# Designing a minibinder for TusC

The target is the sulfurtransferase complex subunit TusC, from Pseudomonadota.

Target sequence: MSTANTSAVTGSKPGQTAKTTVILFSQPPYDGQSSREAIDVMLSFAAYGQRVQPVFTGNGVFQLVKHQNPAKIGAKSPIKILSAPGLYGIEKVHIDRDSLLARGLTARDIFIDYDEVATSEISTLIHHADQVLIY

Starting binder: GERLVAIIAHKDGPIMVILRSDDGRYILYDFDPDTLELEELFSRPASEFYRFLREMTELFYRLVEERRRQ

Modelled complex:
Amino acid sequence: MSTANTSAVTGSKPGQTAKTTVILFSQPPYDGQSSREAIDVMLSFAAYGQRVQPVFTGNGVFQLVKHQNPAKIGAKSPIKILSAPGLYGIEKVHIDRDSLLARGLTARDIFIDYDEVATSEISTLIHHADQVLIY
Amino acid sequence: GERLVAIIAHKDGPIMVILRSDDGRYILYDFDPDTLELEELFSRPASEFYRFLREMTELFYRLVEERRRQ
């Protein structure tokens, strides 16, 4: 059996160095297919034992806004899986503070628990990541 | 045409690009940053997306391991 899922799942065992994957969501909510694709790619890397750090910046922050169509973005969006307890190695979402400010958004507009981060902190995360997925 | 799905860049060198074609295929490319060229590695119909993802992640880490031996 040549499935990567079996090998990747063992990556979180004791004795292995944790590897990190930064996922940058920078595009607005385009459609459900694009969001599902991003989630499925992310899960493939998480299955390989990666610590996954989702980061929303630029127009990507609109993917997390409550006022979107719930069938497409909010309550039924594939992105909502990022708030679900029990995802393999998926860390709490980071949102770029400057991107929220530039768009007039505050915490009450966002449907997911998140850490607000500075743009310089995002640069640091990217620099130290083992790999970066860009959307 | 084609639509960009993801860019995946590893710190040890391998860079891959996933595109979705209008005729319903996912295509995995290897990107060479020195020549700025894309080389197709494989593709699969969109109905086989899970298989595509499994094969993509296996190949990605095989390339990472090959890079580390050099």

All structures and binding effects described here come from computation rather than measurement.

## 1. T57M

Problem: Assuming the T57M variant were built, would it beat the starting design at binding the target?

Solution: Most likely yes, by a large predicted margin. In the binder's helix, T57 rests against only Y48 of the target, whereas methionine reaches target S44, F45 and Y48. Its long, flexible side chain probably fits this largely aromatic patch better. Elsewhere, binder R3 gains a hydrogen bond to target S34, and binder M56 leaves target F45. This candidate becomes the running best.

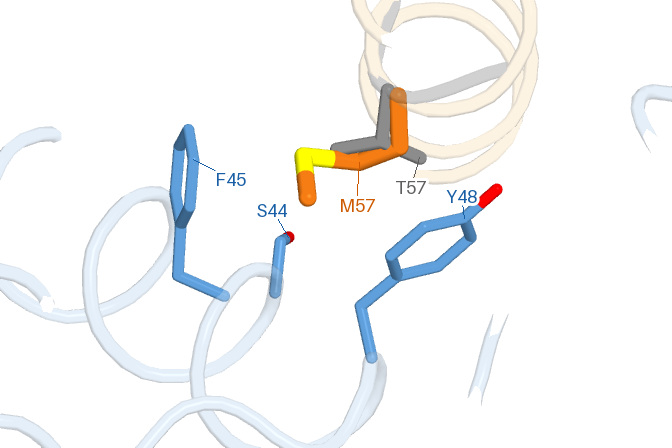
T57M beside target S44, F45 and Y48, with the old binder laid onto the new pose, the old side chain gray, the new one orange and target residues blue. Dashes in these pictures mark polar contacts in a single prediction; the text follows the consensus of the predictions, so the two can differ.

## 2. Y61N

Problem: Is Y61N expected to increase the binder's affinity for the target?

Solution: No, a decrease is expected. One helical turn past M57, binder Y61 lies against target F45 and Y48 and hydrogen-bonds to Q50 and Q131. Asparagine only grazes Y48; although polar, it appears too short to reach the glutamines. Y61 stays.

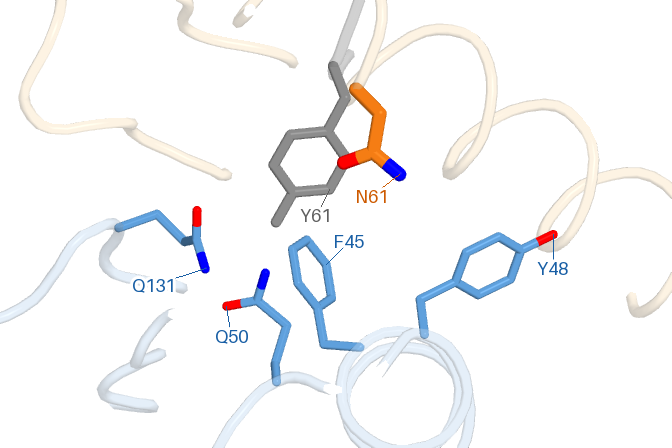
Y61N with target F45, Y48, Q50 and Q131.

## 3. Y61L

Problem: Does the Y61L variant lose affinity for the target?

Solution: Yes, a loss is predicted. Leucine keeps contact with target Y48 but gives up F45 and both hydrogen bonds. Binder E58 now meets target Y48, and binder R68 no longer sits near the like-charged target K19, yet these changes do not compensate. Hydrophobicity alone seems insufficient here, and the running best stands.

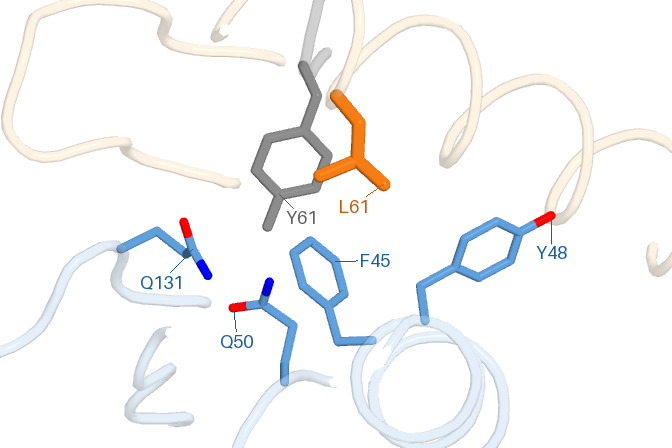
Y61L with target F45, Y48, Q50 and Q131.

## 4. M57I

Problem: If we make M57I, do we lose affinity?

Solution: Yes, predicted affinity falls sharply. Isoleucine touches the same target residues as methionine, S44, F45 and Y48, so the contacts do not explain the drop. One possibility is that side chains branching next to the backbone, as both isoleucine and threonine do, fit this helical site poorly. M57 is kept.

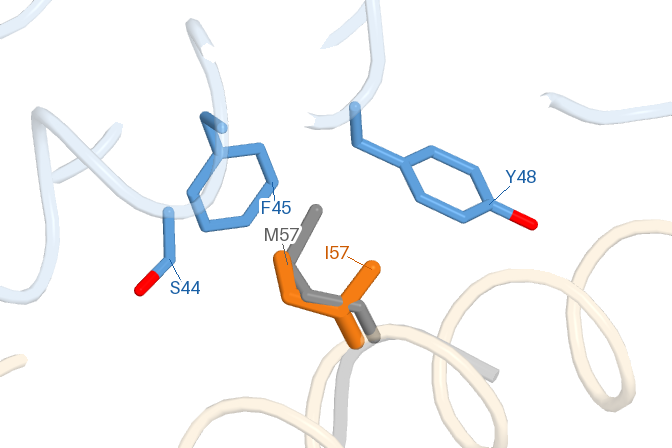
M57I against target S44, F45 and Y48.

## 5. R3F

Problem: Assuming the R3F variant were built, would it bind better than the running best?

Solution: Probably not; it is predicted to fall far short. On the binder's first strand, R3 forms a salt bridge with target E37 and a hydrogen bond with S34. Phenylalanine finds no lasting contact, presumably because a nonpolar ring is ill suited to this polar, acidic spot. Binder R20 settles against target Q33 and E37 without making up the loss, and R3 stays.

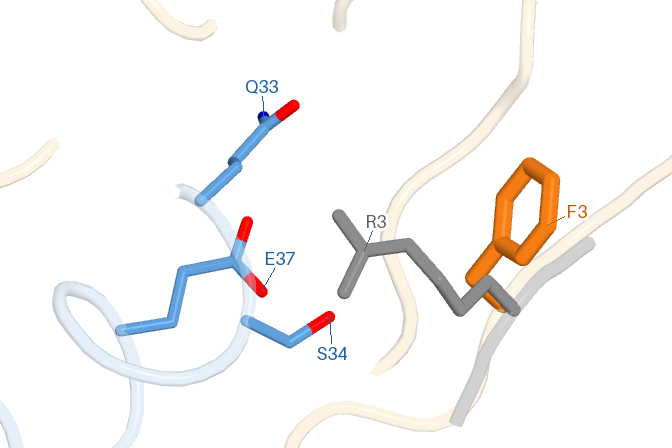
R3F near target Q33, S34 and E37.

## 6. E58G and Y61K

Problem: Are E58G and Y61K together expected to increase affinity?

Solution: No, a large decrease is expected. Binder E58 only brushes target Y48, and glycine has no stable contact. Lysine at 61 retains target Y48 but loses F45 and the hydrogen bonds to Q50 and Q131. Removing the tyrosine probably hurts again, and glycine may loosen the helix, but their shares cannot be separated. Neither is kept.

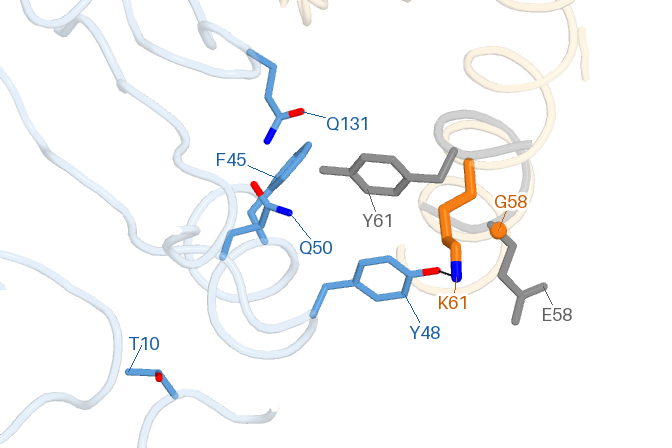
E58G and Y61K with target F45, Y48, Q50 and Q131.

## 7. R54E and E58P

Problem: Does the variant carrying R54E and E58P lose affinity?

Solution: No, it is predicted to gain affinity, though the contacts do not show why. Helix position 54 has no steady partner on the target before or after, and proline at 58 skims target Y48 just as glutamate does. Binder Y50 even loses its contact with target D40. Proline usually strains a helix, and neither substitution can be credited alone. Both enter the running best.

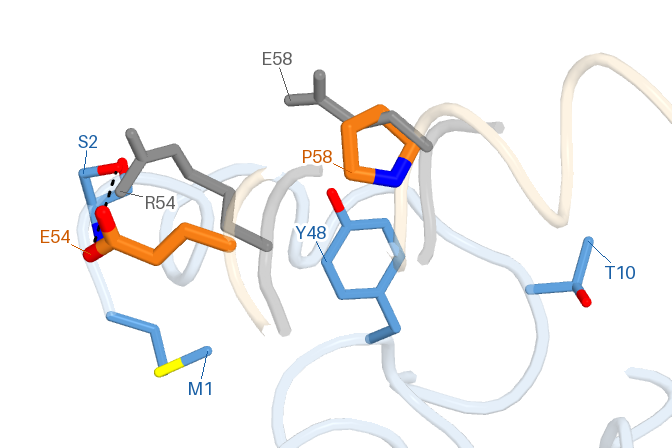
R54E and E58P with target M1, S2, T10 and Y48.

## 8. A9D and H10R

Problem: If we make A9D and H10R, do we lose affinity?

Solution: Yes, computed affinity falls steeply. In the running best, the first strand pairs with a target strand: binder A9 shares a backbone hydrogen bond with target V132, while binder H10 leans on target Q131. The variant cannot be placed reliably on the target. Aspartate is a poor strand former and may upset the pairing, but the arginine could also be responsible. Both are dropped.

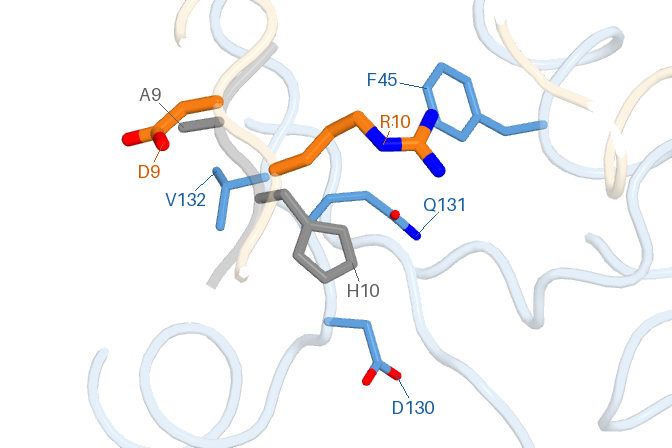
A9D and H10R laid onto the earlier design's pose, with target F45, D130, Q131 and V132.

## 9. Y61L alongside E54 and P58

Problem: Assuming Y61L were built into the current running best, would it improve binding?

Solution: Probably not; the prediction puts it far behind. Both side chains contact target Y48, but leucine cannot supply tyrosine's hydrogen bonds to target Q50 and Q131, which likely accounts for some of the loss. A new contact between binder H10 and target D130 does not rescue the candidate, so Y61 remains.

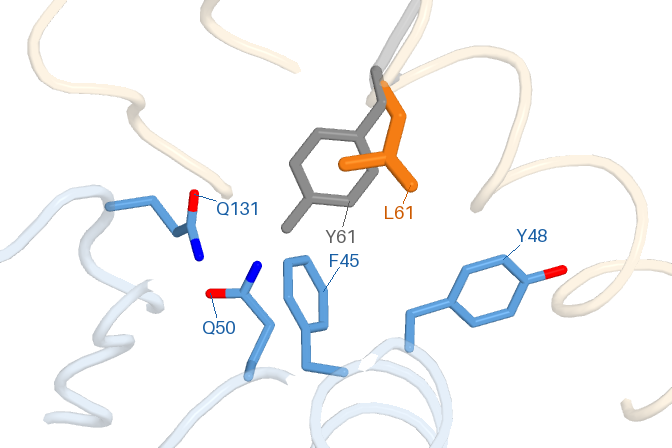
Y61L among target F45, Y48, Q50 and Q131.

## 10. A6M and F49Y

Problem: Are A6M and F49Y expected to increase affinity for the target?

Solution: Yes, an increase is expected. On the first strand, binder A6 reaches only target Y135, while methionine spreads across A38, V41, L133, I134 and Y135, a hydrophobic patch spanning the target's helix and strand. In the binder's helix, Y49 keeps phenylalanine's contacts with target E37 and D40 and adds a hydrogen bond to the E37 backbone. Neighboring binder Y50 gains packing and a hydrogen bond with target D40. Either substitution could drive the gain, and both are carried forward.

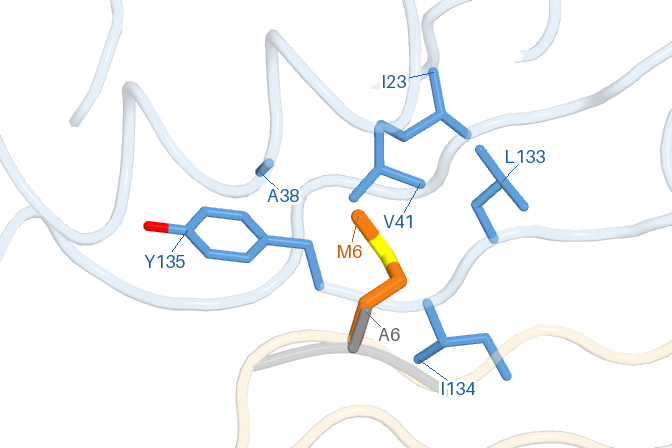
A6M among target I23, A38, V41, L133, I134 and Y135.

## 11. V5F and A9M

Problem: Does the variant with V5F and A9M lose affinity?

Solution: No, modelled affinity is roughly preserved. On the first strand, phenylalanine at 5 keeps target E37 and adds A38 and Y135, while methionine at 9 maintains the backbone bond to target V132. However, binder R3 loses its salt bridge, and binder M6 and I7 stop packing against target I134. The gains and losses may cancel, and the running best is unchanged.

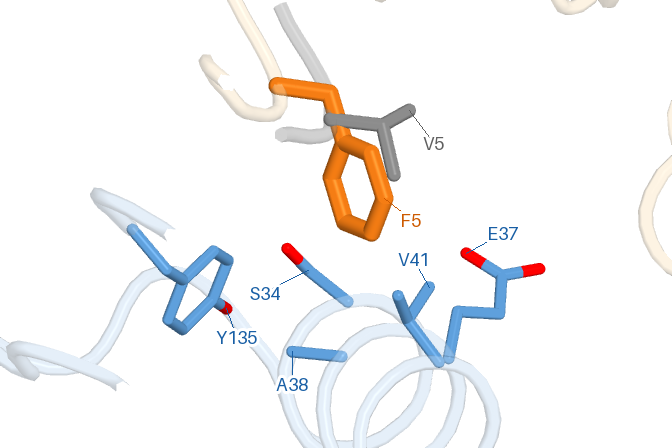
V5F with target S34, E37, A38, V41 and Y135.

## 12. I18V

Problem: If we make I18V, do we lose affinity?

Solution: Yes, predicted affinity falls. I18, on the binder's second strand, makes only glancing contact with target V41, and the smaller valine makes none that lasts. Binder M6 also loses target A38, L133 and I134, which suggests that I18 helps hold the methionine in place. I18 is retained.

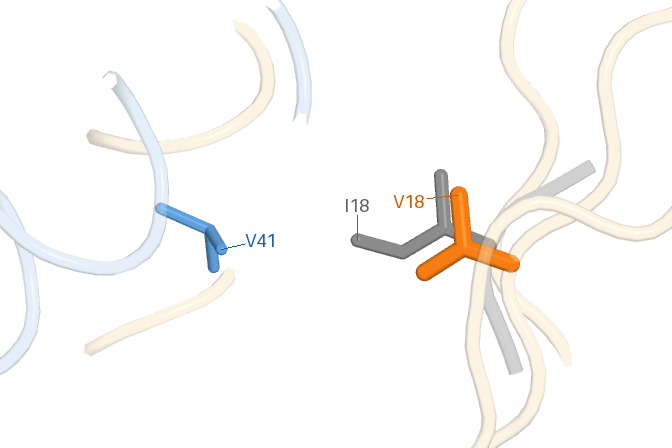
I18V near target V41.

## 13. R3L

Problem: Assuming the R3L variant were built, would it beat the running best at binding?

Solution: Probably not; it is expected to do far worse. Leucine cannot reproduce arginine's salt bridge with target E37, and no dependable bound arrangement emerges. As with phenylalanine, a nonpolar side chain seems a poor match for this end of the strand. R3 stays.

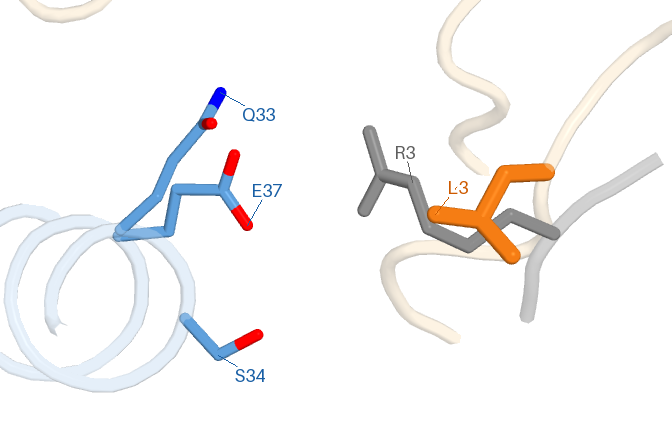
R3L near target Q33, S34 and E37.

## 14. M6K

Problem: Is M6K expected to increase the binder's affinity?

Solution: No, a large decrease is expected. The variant's placement on the target is uncertain, so its contacts cannot be read. Lysine is long and flexible like methionine, but it would bring a charge into the patch around target A38, V41 and L133. The cost of burying that charge is a likely explanation, and M6 is kept.

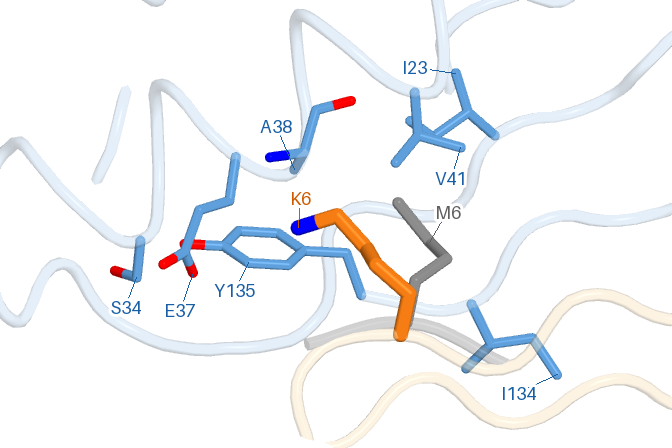
M6K laid onto the earlier design's pose, with target residues including A38, V41, I134 and Y135.

## 15. K11Y and Y49L

Problem: Does the variant with K11Y and Y49L lose affinity?

Solution: Yes, it is predicted to. Binder K11, in the loop after the first strand, holds target D130 through packing, a backbone hydrogen bond and a salt bridge; tyrosine trades these for contact with target H127. Leucine at 49 sits against target D40 and V41 but gives up E37, including the hydrogen bond. The binder also shifts, with its I8 and M57 gaining target Q131 and its M6 losing target A38 and I134. Neither substitution can be blamed alone, and neither is kept.

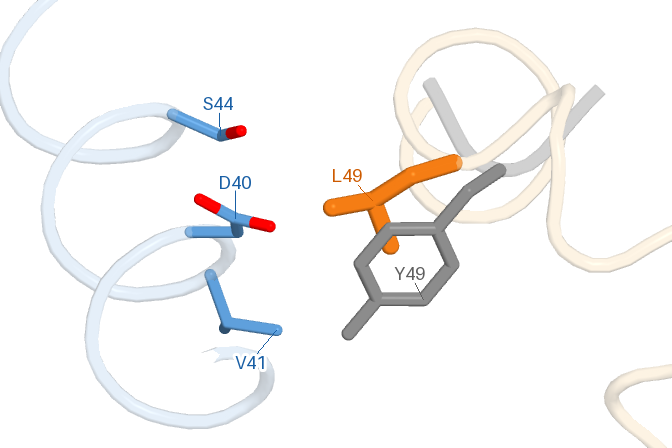
Y49L with target D40, V41 and S44, the old binder laid onto the new pose.

## 16. R3K

Problem: If we make R3K, do we lose affinity?

Solution: No, predicted affinity is about the same. Lysine exchanges the salt bridge with target E37 for a hydrogen bond to S34, and binder R20 gains packing against target Q33 and E37. Set beside R3F and R3L, this suggests that a positive, polar side chain matters more than that particular salt bridge. The running best keeps R3.

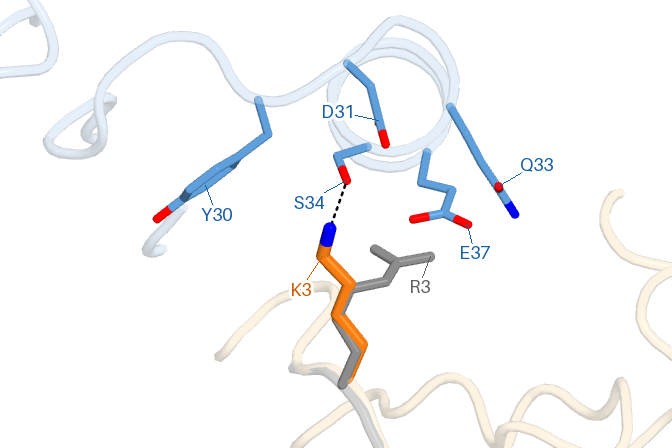
R3K with target Y30, D31, Q33, S34 and E37.

## 17. A9E

Problem: Assuming the A9E variant were built, would it bind better than the running best?

Solution: Probably not; they are predicted to be about even. Glutamate preserves the hydrogen bond to target V132, which uses only backbone atoms. Negative charge at position 9 is therefore unlikely by itself to explain the result for A9D with H10R. A9 remains.

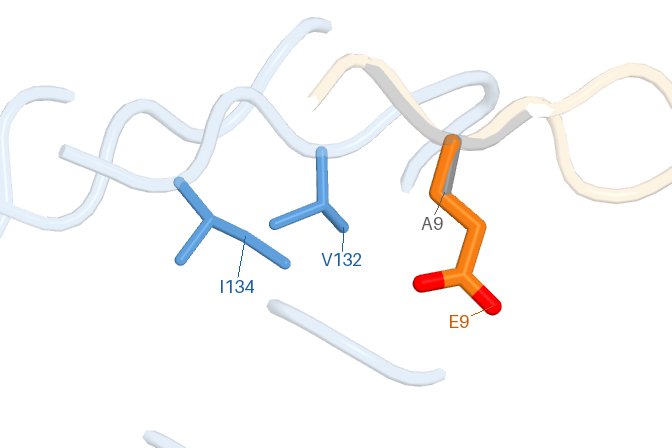
A9E beside target V132 and I134.

## 18. K11P and P58E

Problem: Are K11P and P58E expected to increase affinity?

Solution: No, a large decrease is expected. Proline at 11 has neither a positive charge nor a backbone NH, and the bonds to target D130 give way to faint contact with A129 and D130. Binder H10 also loses target Q131, while position 58 still just brushes target Y48. The contacts point toward K11P, although P58E may contribute. Both are dropped.

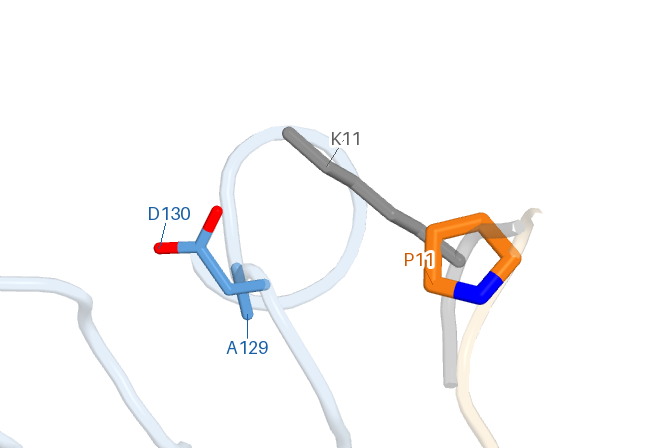
K11P beside target A129 and D130.

## The overall best design

The best design is candidate 10, which carries A6M, F49Y, R54E, T57M and E58P. It is predicted to bind far better than the start, with a confidently modelled interface.

Final sequence: GERLVMIIAHKDGPIMVILRSDDGRYILYDFDPDTLELEELFSRPASEYYRFLEEMMPLFYRLVEERRRQ

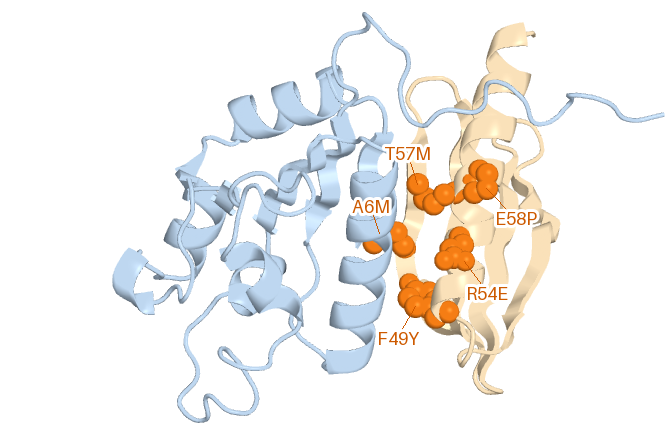
The whole final complex, with the target pale blue, the binder pale orange and side chains that differ from the start as orange spheres.

## What TusC wants from a binder

The predictions favor a binder strand and loop that pair with the target's backbone, joining binder positions 7, 9 and 11 to target I134, V132 and D130. They favor methionine at 6 for the hydrophobic patch, apparently supported by isoleucine at 18. Positive side chains suit both ends: arginine or lysine at 3 near target E37, and probably lysine at 11 beside target D130.

On the binder's helix, they favor methionine at 57 against target S44, F45 and Y48, and tyrosine at 61 for ring packing plus hydrogen bonds to target Q50 and Q131. Binder Y49, E54 and P58 have support only from paired substitutions.

The changes to avoid, by these predictions, are a nonpolar residue at 3, lysine at 6, valine at 18, threonine or isoleucine at 57, and asparagine or leucine at 61. Replacing binder K11 and combining A9D with H10R also look risky.